# Reading an antibody interface against a carboxymuconolactone decarboxylase-like protein

An arginine on one of the target's helices sits where the antibody's heavy and light chains meet, with a tryptophan and acidic side chains gathered around it. The target is a carboxymuconolactone decarboxylase-like domain-containing protein from a Deltaproteobacteria bacterium, and the binder is an antibody Fv. Each effect described here comes from rating the interface of a predicted structure, so neither structures nor outcomes are measured.

Target sequence: MLPKYREGDILMAKQMEFFDIQYKEGSLDAKTAEFIKFAVNLAIGHEHGAKLHLDRARKCGASEDEVTEAVVYAVRPVAAKVRNFAKAIIAK

Starting design: VH: EVKLQESGGGLVQPGGSMKLSCVASGFIFSSSWMSWVRQSPEKGLEWVAEIRTKAYKYATHYAESVKGKFIISRDDSKSRLYLQMNSLRAEDTGIYYCVLQDSDYGLLLYWGQGTSVTVSS VL: DIQLTQSPAFMAASPGEKVTITCSVSSSSSSDFHHWYQQKSETSPKPWIYGEDYRLSGVPVRFSGSGSGTSYSLTISSMEAEDAATYYCQQANDETTTFGGGTKLEIK

Modelled complex:
Amino acid sequence: MLPKYREGDILMAKQMEFFDIQYKEGSLDAKTAEFIKFAVNLAIGHEHGAKLHLDRARKCGASEDEVTEAVVYAVRPVAAKVRNFAKAIIAK
Amino acid sequence: EVKLQESGGGLVQPGGSMKLSCVASGFIFSSSWMSWVRQSPEKGLEWVAEIRTKAYKYATHYAESVKGKFIISRDDSKSRLYLQMNSLRAEDTGIYYCVLQDSDYGLLLYWGQGTSVTVSS
Amino acid sequence: DIQLTQSPAFMAASPGEKVTITCSVSSSSSSDFHHWYQQKSETSPKPWIYGEDYRLSGVPVRFSGSGSGTSYSLTISSMEAEDAATYYCQQANDETTTFGGGTKLEIK
Repeated sequence: MLPKYREGDILMAKQMEFFDIQYKEGSLDAKTAEFIKFAVNLAIGHEHGAKLHLDRARKCGASEDEVTEAVVYAVRPVAAKVRNFAKAIIAK
Repeated sequence: EVKLQESGGGLVQPGGSMKLSCVASGFIFSSSWMSWVRQSPEKGLEWVAEIRTKAYKYATHYAESVKGKFIISRDDSKSRLYLQMNSLRAEDTGIYYCVLQDSDYGLLLYWGQGTSVTVSS
Repeated sequence: DIQLTQSPAFMAASPGEKVTITCSVSSSSSSDFHHWYQQKSETSPKPWIYGEDYRLSGVPVRFSGSGSGTSYSLTISSMEAEDAATYYCQQANDETTTFGGGTKLEIK
């Protein structure tokens, strides 16, 4: 028997579907996966996630050079977005 | 649909041993972090242990109250989670839940119905 | 060891009343997450609020979470009979997890 949802709950159900996303783990090793998660969380400004995945990457043997490289990969697309927006505004 | 079913609980004397089992279905068990949580009227919910996936070298972590006494393990080919409990004491009495854990938030997503463990002299 | 202190341990509220349940943690770091669970009699706990203030699927909008650092709360803006349950807070660290002692909420 499925529980009834109130009309306001439809949006919340869609928000929670990402916890149910399934994938077969193992194509990426743990260090690589944690670096991707670190860089994504850093780029979107999620401090708790960025700190967690940095700590896990280090536990997987990440070097400080690798951490610096991952940070750069998060910074560059954000910087490009600002640069391109500024060019568009200035040209008007 | 995620399903988790615990078994193996019952009555045991202090100092005894017991092994709990959980059979899982409805998700990719071998790619999921798993944990055990127990509950008693006196202490409420108490996390017991977690076990990670092969990609994380099956790392395990334990609550201090059970470290050295309990062993969490998994069999990915059978989609089963286990908890070996040794040197049992009265304070280990409770309902033991098999739990599917989110690796990133540490949120305890799906819980079984639990199996009852009573440690009584 | 991390300790979570929930307050109050027991509370009763009339329909329509605002309910606030608090959780005080002994320490916290920026990599820790804080969650809430609802448990009704004779059932397993269900995730209710995650990441301090996000509602899980099916959780009514009258529920909200808030807090930072060492102080967190769960608020019900207007109590309904179906909200009677026990609520638990959790602190999730990378390698460990700790629950609060629970708050039993009853309807008057």

Numbering runs sequentially along each chain and follows no antibody convention. Residues marked heavy or light belong to the binder. Each mutant is built on, and compared with, the best design so far, called the incumbent.

## Light S31R + F33V + D94Y

What happens when CDR-L1 and CDR-L3 are altered together? Predicted affinity decreases sharply.

In the starting design, light S31 rests against target K51 and L52, light F33 against target H46 and H48, and light D94 forms salt bridges with target R56 and K59. The mutant cannot be placed reliably. Removing an acid from this basic patch is a plausible cause, but the three changes cannot be separated.

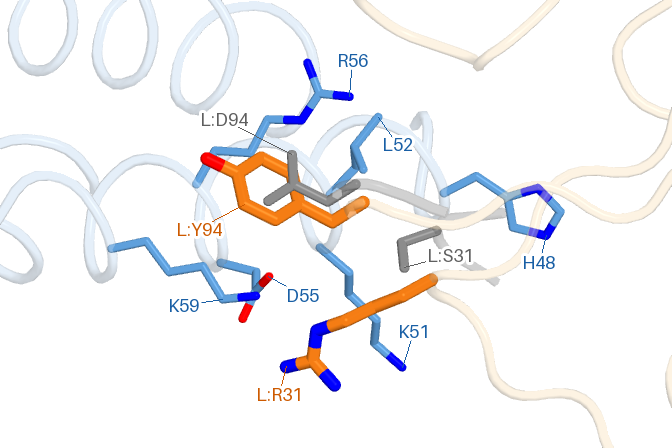
Light S31R and D94Y near target K51, L52, R56 and K59, with old side chains gray, new ones orange and target residues blue. The close-ups each come from a single predicted structure, whose polar contacts are dashed; the text goes by what most predictions agree on, which may be fewer bonds.

## Heavy W33D

Can an aspartate replace this CDR-H1 tryptophan? The mutant is predicted to bind far more weakly.

Heavy W33 lies against target R56, the arginine between the chains. An acid might seem a natural partner, yet the change leaves no dependable binding position. R56 already pairs with heavy D104 and light D94, so a broad aromatic surface probably serves it better than another charge.

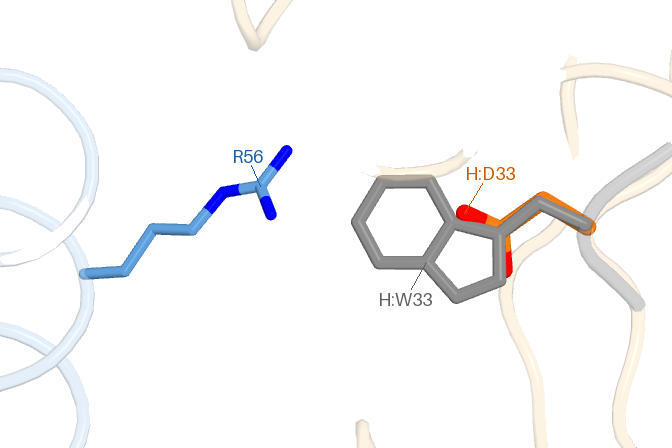
Heavy W33D beside target R56.

## Heavy Y110L

How does leucine fare at the end of CDR-H3? Predicted affinity is lower.

Heavy Y110 hydrogen-bonds to target D20. Leucine has no polar group to do this and contacts target M12 instead, while heavy I28 gains contact with target Q22. These additions apparently fail to repay the lost bond.

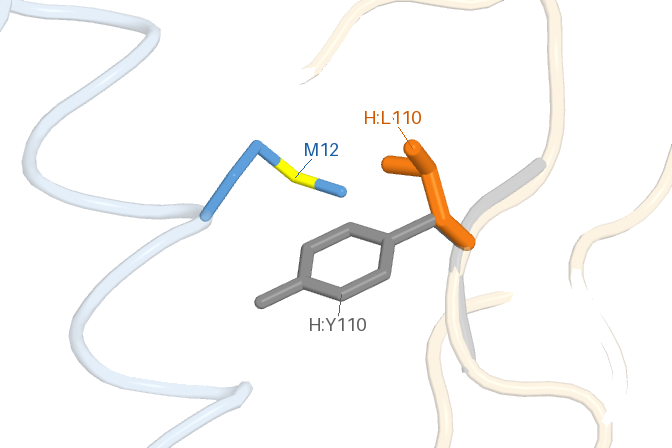
Heavy Y110L near target M12, with the old binder laid onto the new pose.

## Light F33S

What does a small polar residue do at this CDR-L1 position? The modelled interface deteriorates.

The ring of light F33 lies against target H46 and H48, whereas serine only grazes H48. With this change tested alone, lost packing against the histidines is the likely explanation.

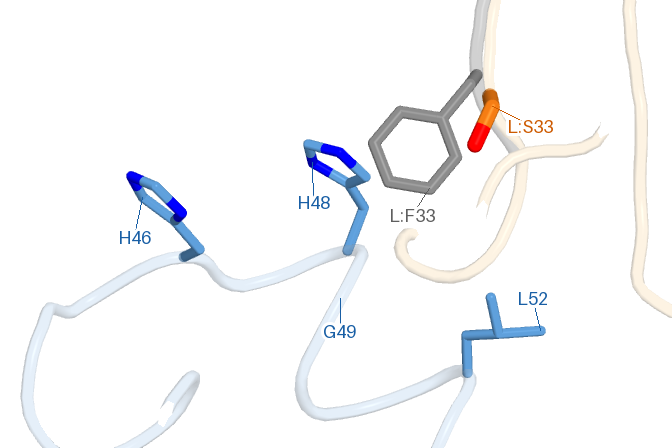
Light F33S with target H46, H48, G49 and L52.

## Light E52R

What follows from reversing a charge in CDR-L2? Predicted affinity increases, and this mutant becomes the incumbent.

Light E52 only brushes target H48, and the arginine finds no lasting partner. Elsewhere, heavy Y110 and light framework residue P47 both gain contact with target M16. The benefit may be indirect, since the arginine's own contacts do not explain it.

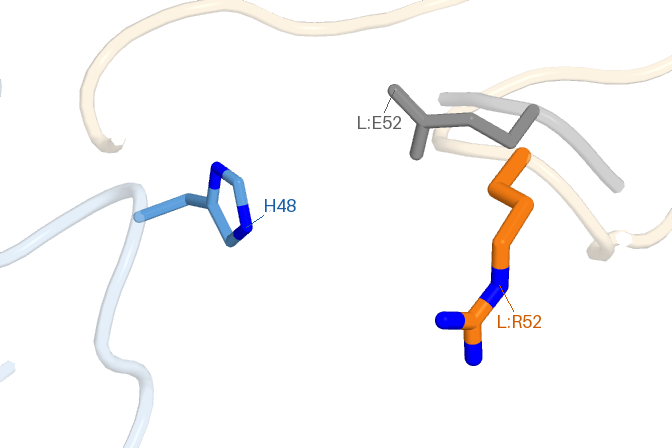
Light E52R near target H48.

## Heavy F27L + Y110P and light D94N

How does the design respond to changes across CDR-H1, CDR-H3 and CDR-L3? Predicted binding is much weaker.

Heavy F27 hardly reaches target Q22, but heavy Y110 engages target M16 and D20, and light D94 pairs with target R56 and K59. Proline lacks the hydroxyl and constrains the backbone, while asparagine lacks the charge. Either could help explain why no credible complex emerges.

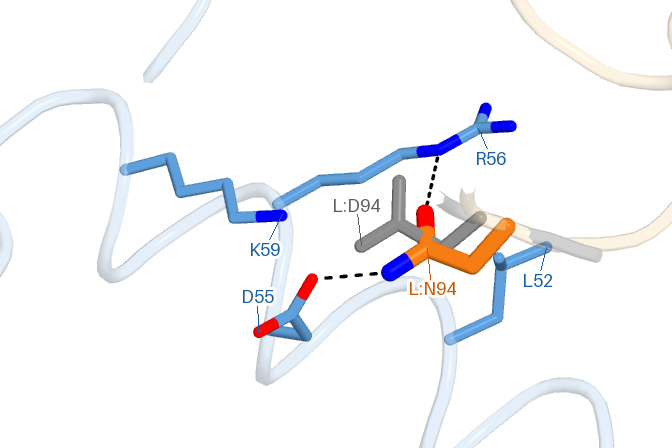
Light D94N with target L52, D55, R56 and K59.

## Heavy A55S + S103A and light D32G

What comes of placing small residues in CDR-H2, CDR-H3 and CDR-L1? The modelled interface improves, and all three changes join light E52R in the incumbent.

Heavy A55 simply touches target E25, whereas serine hydrogen-bonds to it. Heavy A103 keeps the backbone bond to target R56, and light G32 keeps the one to target H48, as backbone bonds need no particular side chain. Light S30 also gains contact with target K51. The new serine bond is an attractive explanation, but the credit belongs to the group.

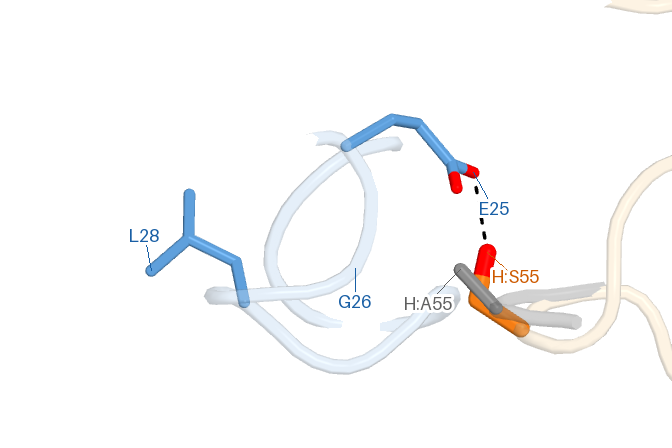
Heavy A55S with target E25, G26 and L28.

## Heavy L107M

Is methionine interchangeable with this CDR-H3 leucine? Predicted affinity decreases.

Heavy L107 sits against target F19, and methionine holds no consistent contact. Heavy Y105 also leaves target F18 and F19 for target L52, and light S30 loses its backbone bond to target H48. Leucine's branched shape seems to organize its neighbours in a way that hydrophobicity alone does not.

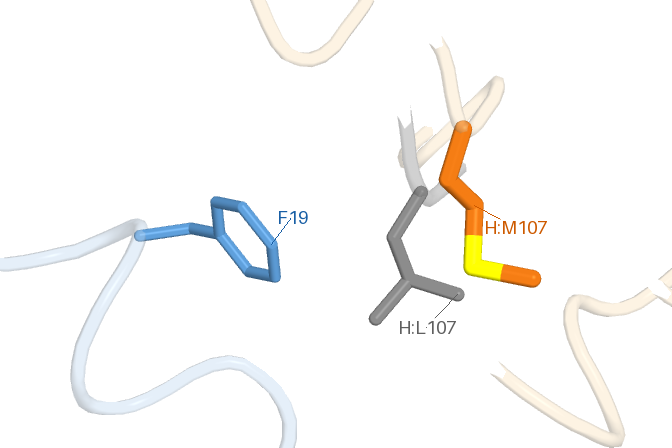
Heavy L107M beside target F19.

## Heavy S31Q + D104S and light S31R

What if two serines grow longer while a CDR-H3 aspartate becomes serine? The modelled interface deteriorates greatly.

Heavy D104 forms salt bridges with target K37 and R56 and contacts target H53; serine offers only a hydrogen bond to K37. Heavy Q31 keeps the bond to the backbone of target E25 and reaches target K24, while light R31 gains a salt bridge with target D55. However, the binder shifts, losing the contacts of heavy Y105 with target F18 and light S30 with target H48. The missing aspartate is a reasonable suspect, though it is not tested alone.

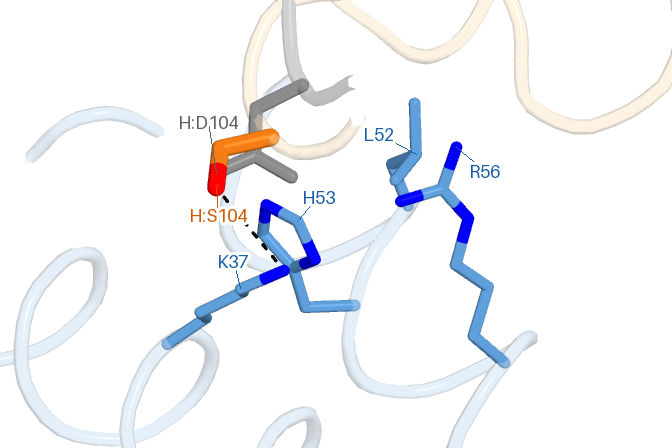
Heavy D104S with target K37, L52, H53 and R56.

## Heavy T53V and light S29R + F33W

How does a valine in CDR-H2 combine with bulkier residues in CDR-L1? The mutant is predicted to bind more weakly.

Valine resembles heavy T53 in shape but lacks the hydroxyl that bonds to target E25. Light W33 touches target H48 as the phenylalanine does, and light R29 loses the serine's faint contact with it. Heavy L109 also parts from target M16. The lost hydrogen bond may matter, but its share is unknown.

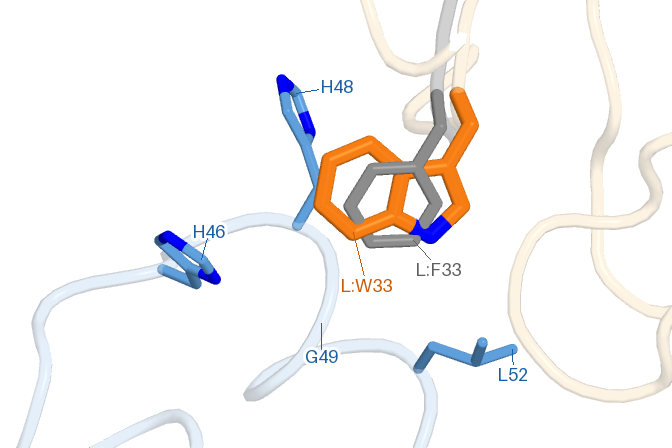
Light F33W with target H46, H48, G49 and L52.

## Heavy Y56V and light S31Q + E95Q

What is the effect of trading a CDR-H2 tyrosine for valine and adding two light-chain glutamines? Predicted affinity is far lower.

Heavy Y56 lies against target A30 and E34 and hydrogen-bonds to E34, none of which valine sustains. Light Q31 leaves target K51 and L52 and merely skims target H48. Neutral light Q95 gives up the salt bridge to target K59. Other contacts, with target M16, F18 and R56, also lapse, so the damage is widespread and cannot be assigned to one change.

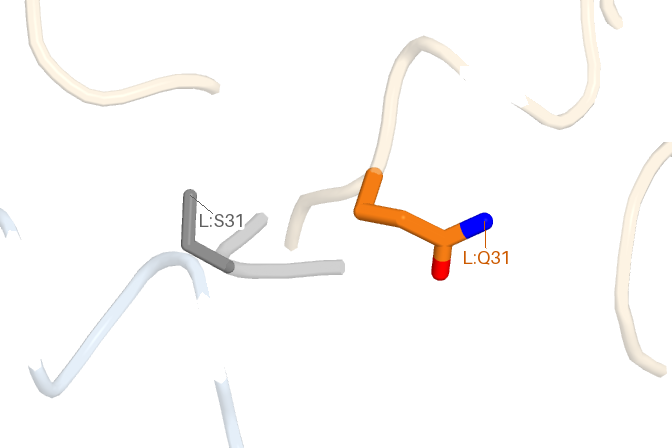
Light S31Q, with the old binder laid onto the new pose and no target residue near enough to draw.

## Heavy L109Y

How does an aromatic ring perform in place of this CDR-H3 leucine? Predicted binding is weaker.

Heavy L109 nestles against target M16 and F19. Tyrosine holds neither, and heavy Y110 and light P47 lose M16 as well. The larger, more polar side chain probably fits this hydrophobic cluster poorly.

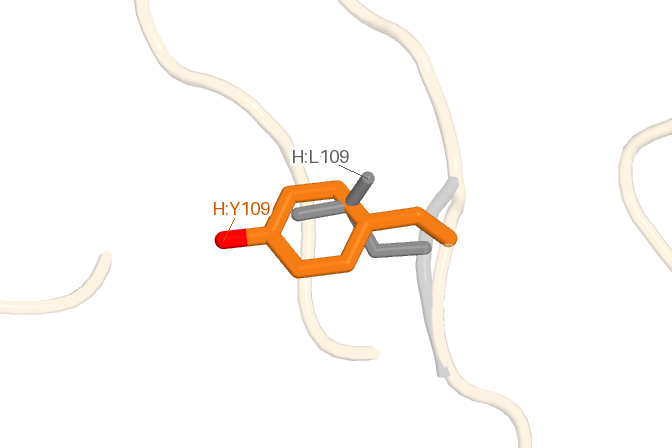
Heavy L109Y, with the old binder laid onto the new pose and no target residue near enough to draw.

## Heavy G26S + S55G and light G32N

What happens when two loop glycines gain side chains and a CDR-H2 serine loses its own? Predicted affinity decreases.

Heavy S26 loses the glycine's backbone bond to target Q22, and heavy G55 cannot make the serine's bond to target E25. Light N32 preserves the backbone bond to target H48. Heavy Y56 picks up target E25, while light S31 loses target L52. The outcome fits a useful role for the lost hydrogen bonds without isolating either.

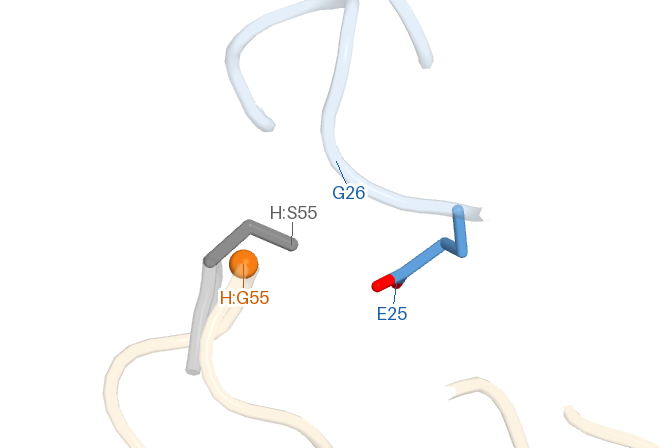
Heavy S55G with target E25 and G26.

## Heavy Y105K + Y110V and light D94E

How does replacing two CDR-H3 tyrosines combine with lengthening a CDR-L3 acid? The mutant is predicted to bind much more weakly.

Heavy Y105 contacts target F18 and F19, an unpromising setting for a charged lysine. Valine cannot reproduce the bond from heavy Y110 to target D20. Glutamate keeps the charge that light D94 presents to target R56 and K59, but alters its reach. The complex is too uncertain to show which change hurts most.

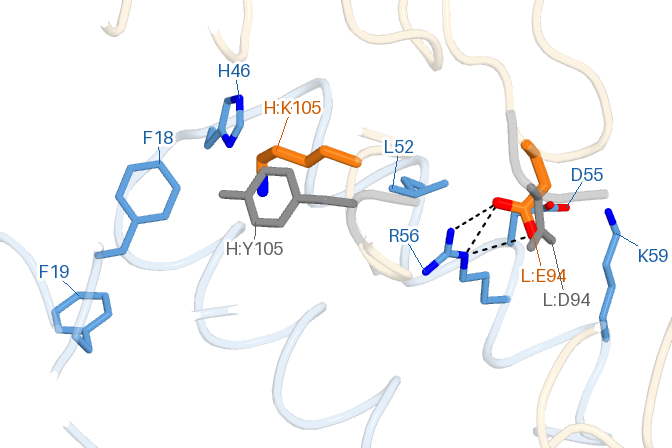
Light D94E and heavy Y105K with target F18, F19, R56 and K59.

## Heavy G26F + Y56H + L109G

What results from redistributing bulk among the heavy-chain loops? The modelled interface deteriorates markedly.

Heavy F26 loses the backbone bond to target Q22. Heavy H56 bonds to target E25 in place of the tyrosine's partner, target E34, and heavy G109 has no side chain to offer target M16 and F19. The binder moves, and neighbouring residues also lose contacts with target M16, F18 and F19. Thinner hydrophobic packing likely contributes.

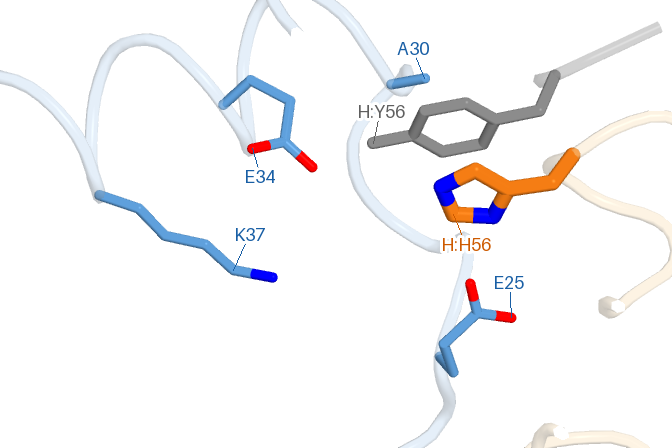
Heavy Y56H with target E25, A30, E34 and K37.

## Light S31T

What does one extra methyl group do in CDR-L1? Predicted affinity is essentially unchanged, so the incumbent stays.

Light T31 contacts target K51 and L52 just as serine does, although light S30 loses K51. The position appears to tolerate this small addition without benefiting from it.

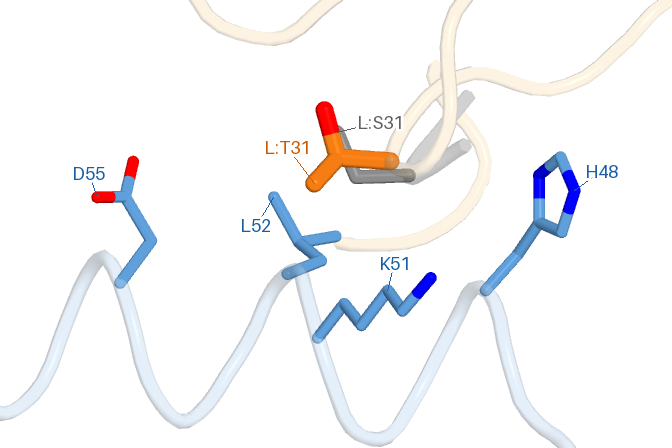
Light S31T with target H48, K51, L52 and D55.

## The resulting design

The best design overall carries heavy A55S + S103A and light D32G + E52R. It is predicted to bind more tightly than the start, with moderate confidence in the modelled interface.

Final design: VH: EVKLQESGGGLVQPGGSMKLSCVASGFIFSSSWMSWVRQSPEKGLEWVAEIRTKSYKYATHYAESVKGKFIISRDDSKSRLYLQMNSLRAEDTGIYYCVLQDADYGLLLYWGQGTSVTVSS VL: DIQLTQSPAFMAASPGEKVTITCSVSSSSSSGFHHWYQQKSETSPKPWIYGRDYRLSGVPVRFSGSGSGTSYSLTISSMEAEDAATYYCQQANDETTTFGGGTKLEIK

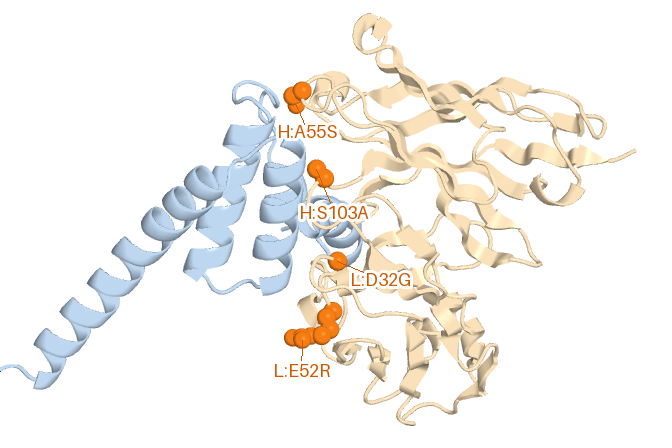
The whole final complex, with the target pale blue, the binder pale orange and side chains that differ from the start as orange spheres.

## What this target wants

The predictions favor closely fitted hydrophobic side chains around target M16, F18 and F19: leucines at heavy 107 and 109, flanked by heavy Y105 and by heavy Y110, which also bonds to target D20. They favor tryptophan at heavy 33 against target R56 and phenylalanine at light 33 against target H48.

Target K37, R56 and K59 appear to want the acids heavy D104, light D94 and light E95, while target E25 and E34 suit the hydroxyls of heavy T53, S55 and Y56. These preferences are less certain because they come from combined changes. Arginine is favored over glutamate at light 52, despite making no lasting contact, and serine or threonine serves at light 31.

The predictions argue against shrinking the contacting aromatics, swapping the fitted leucines for longer or bulkier residues, and giving up existing salt bridges or hydrogen bonds in exchange for new contacts elsewhere.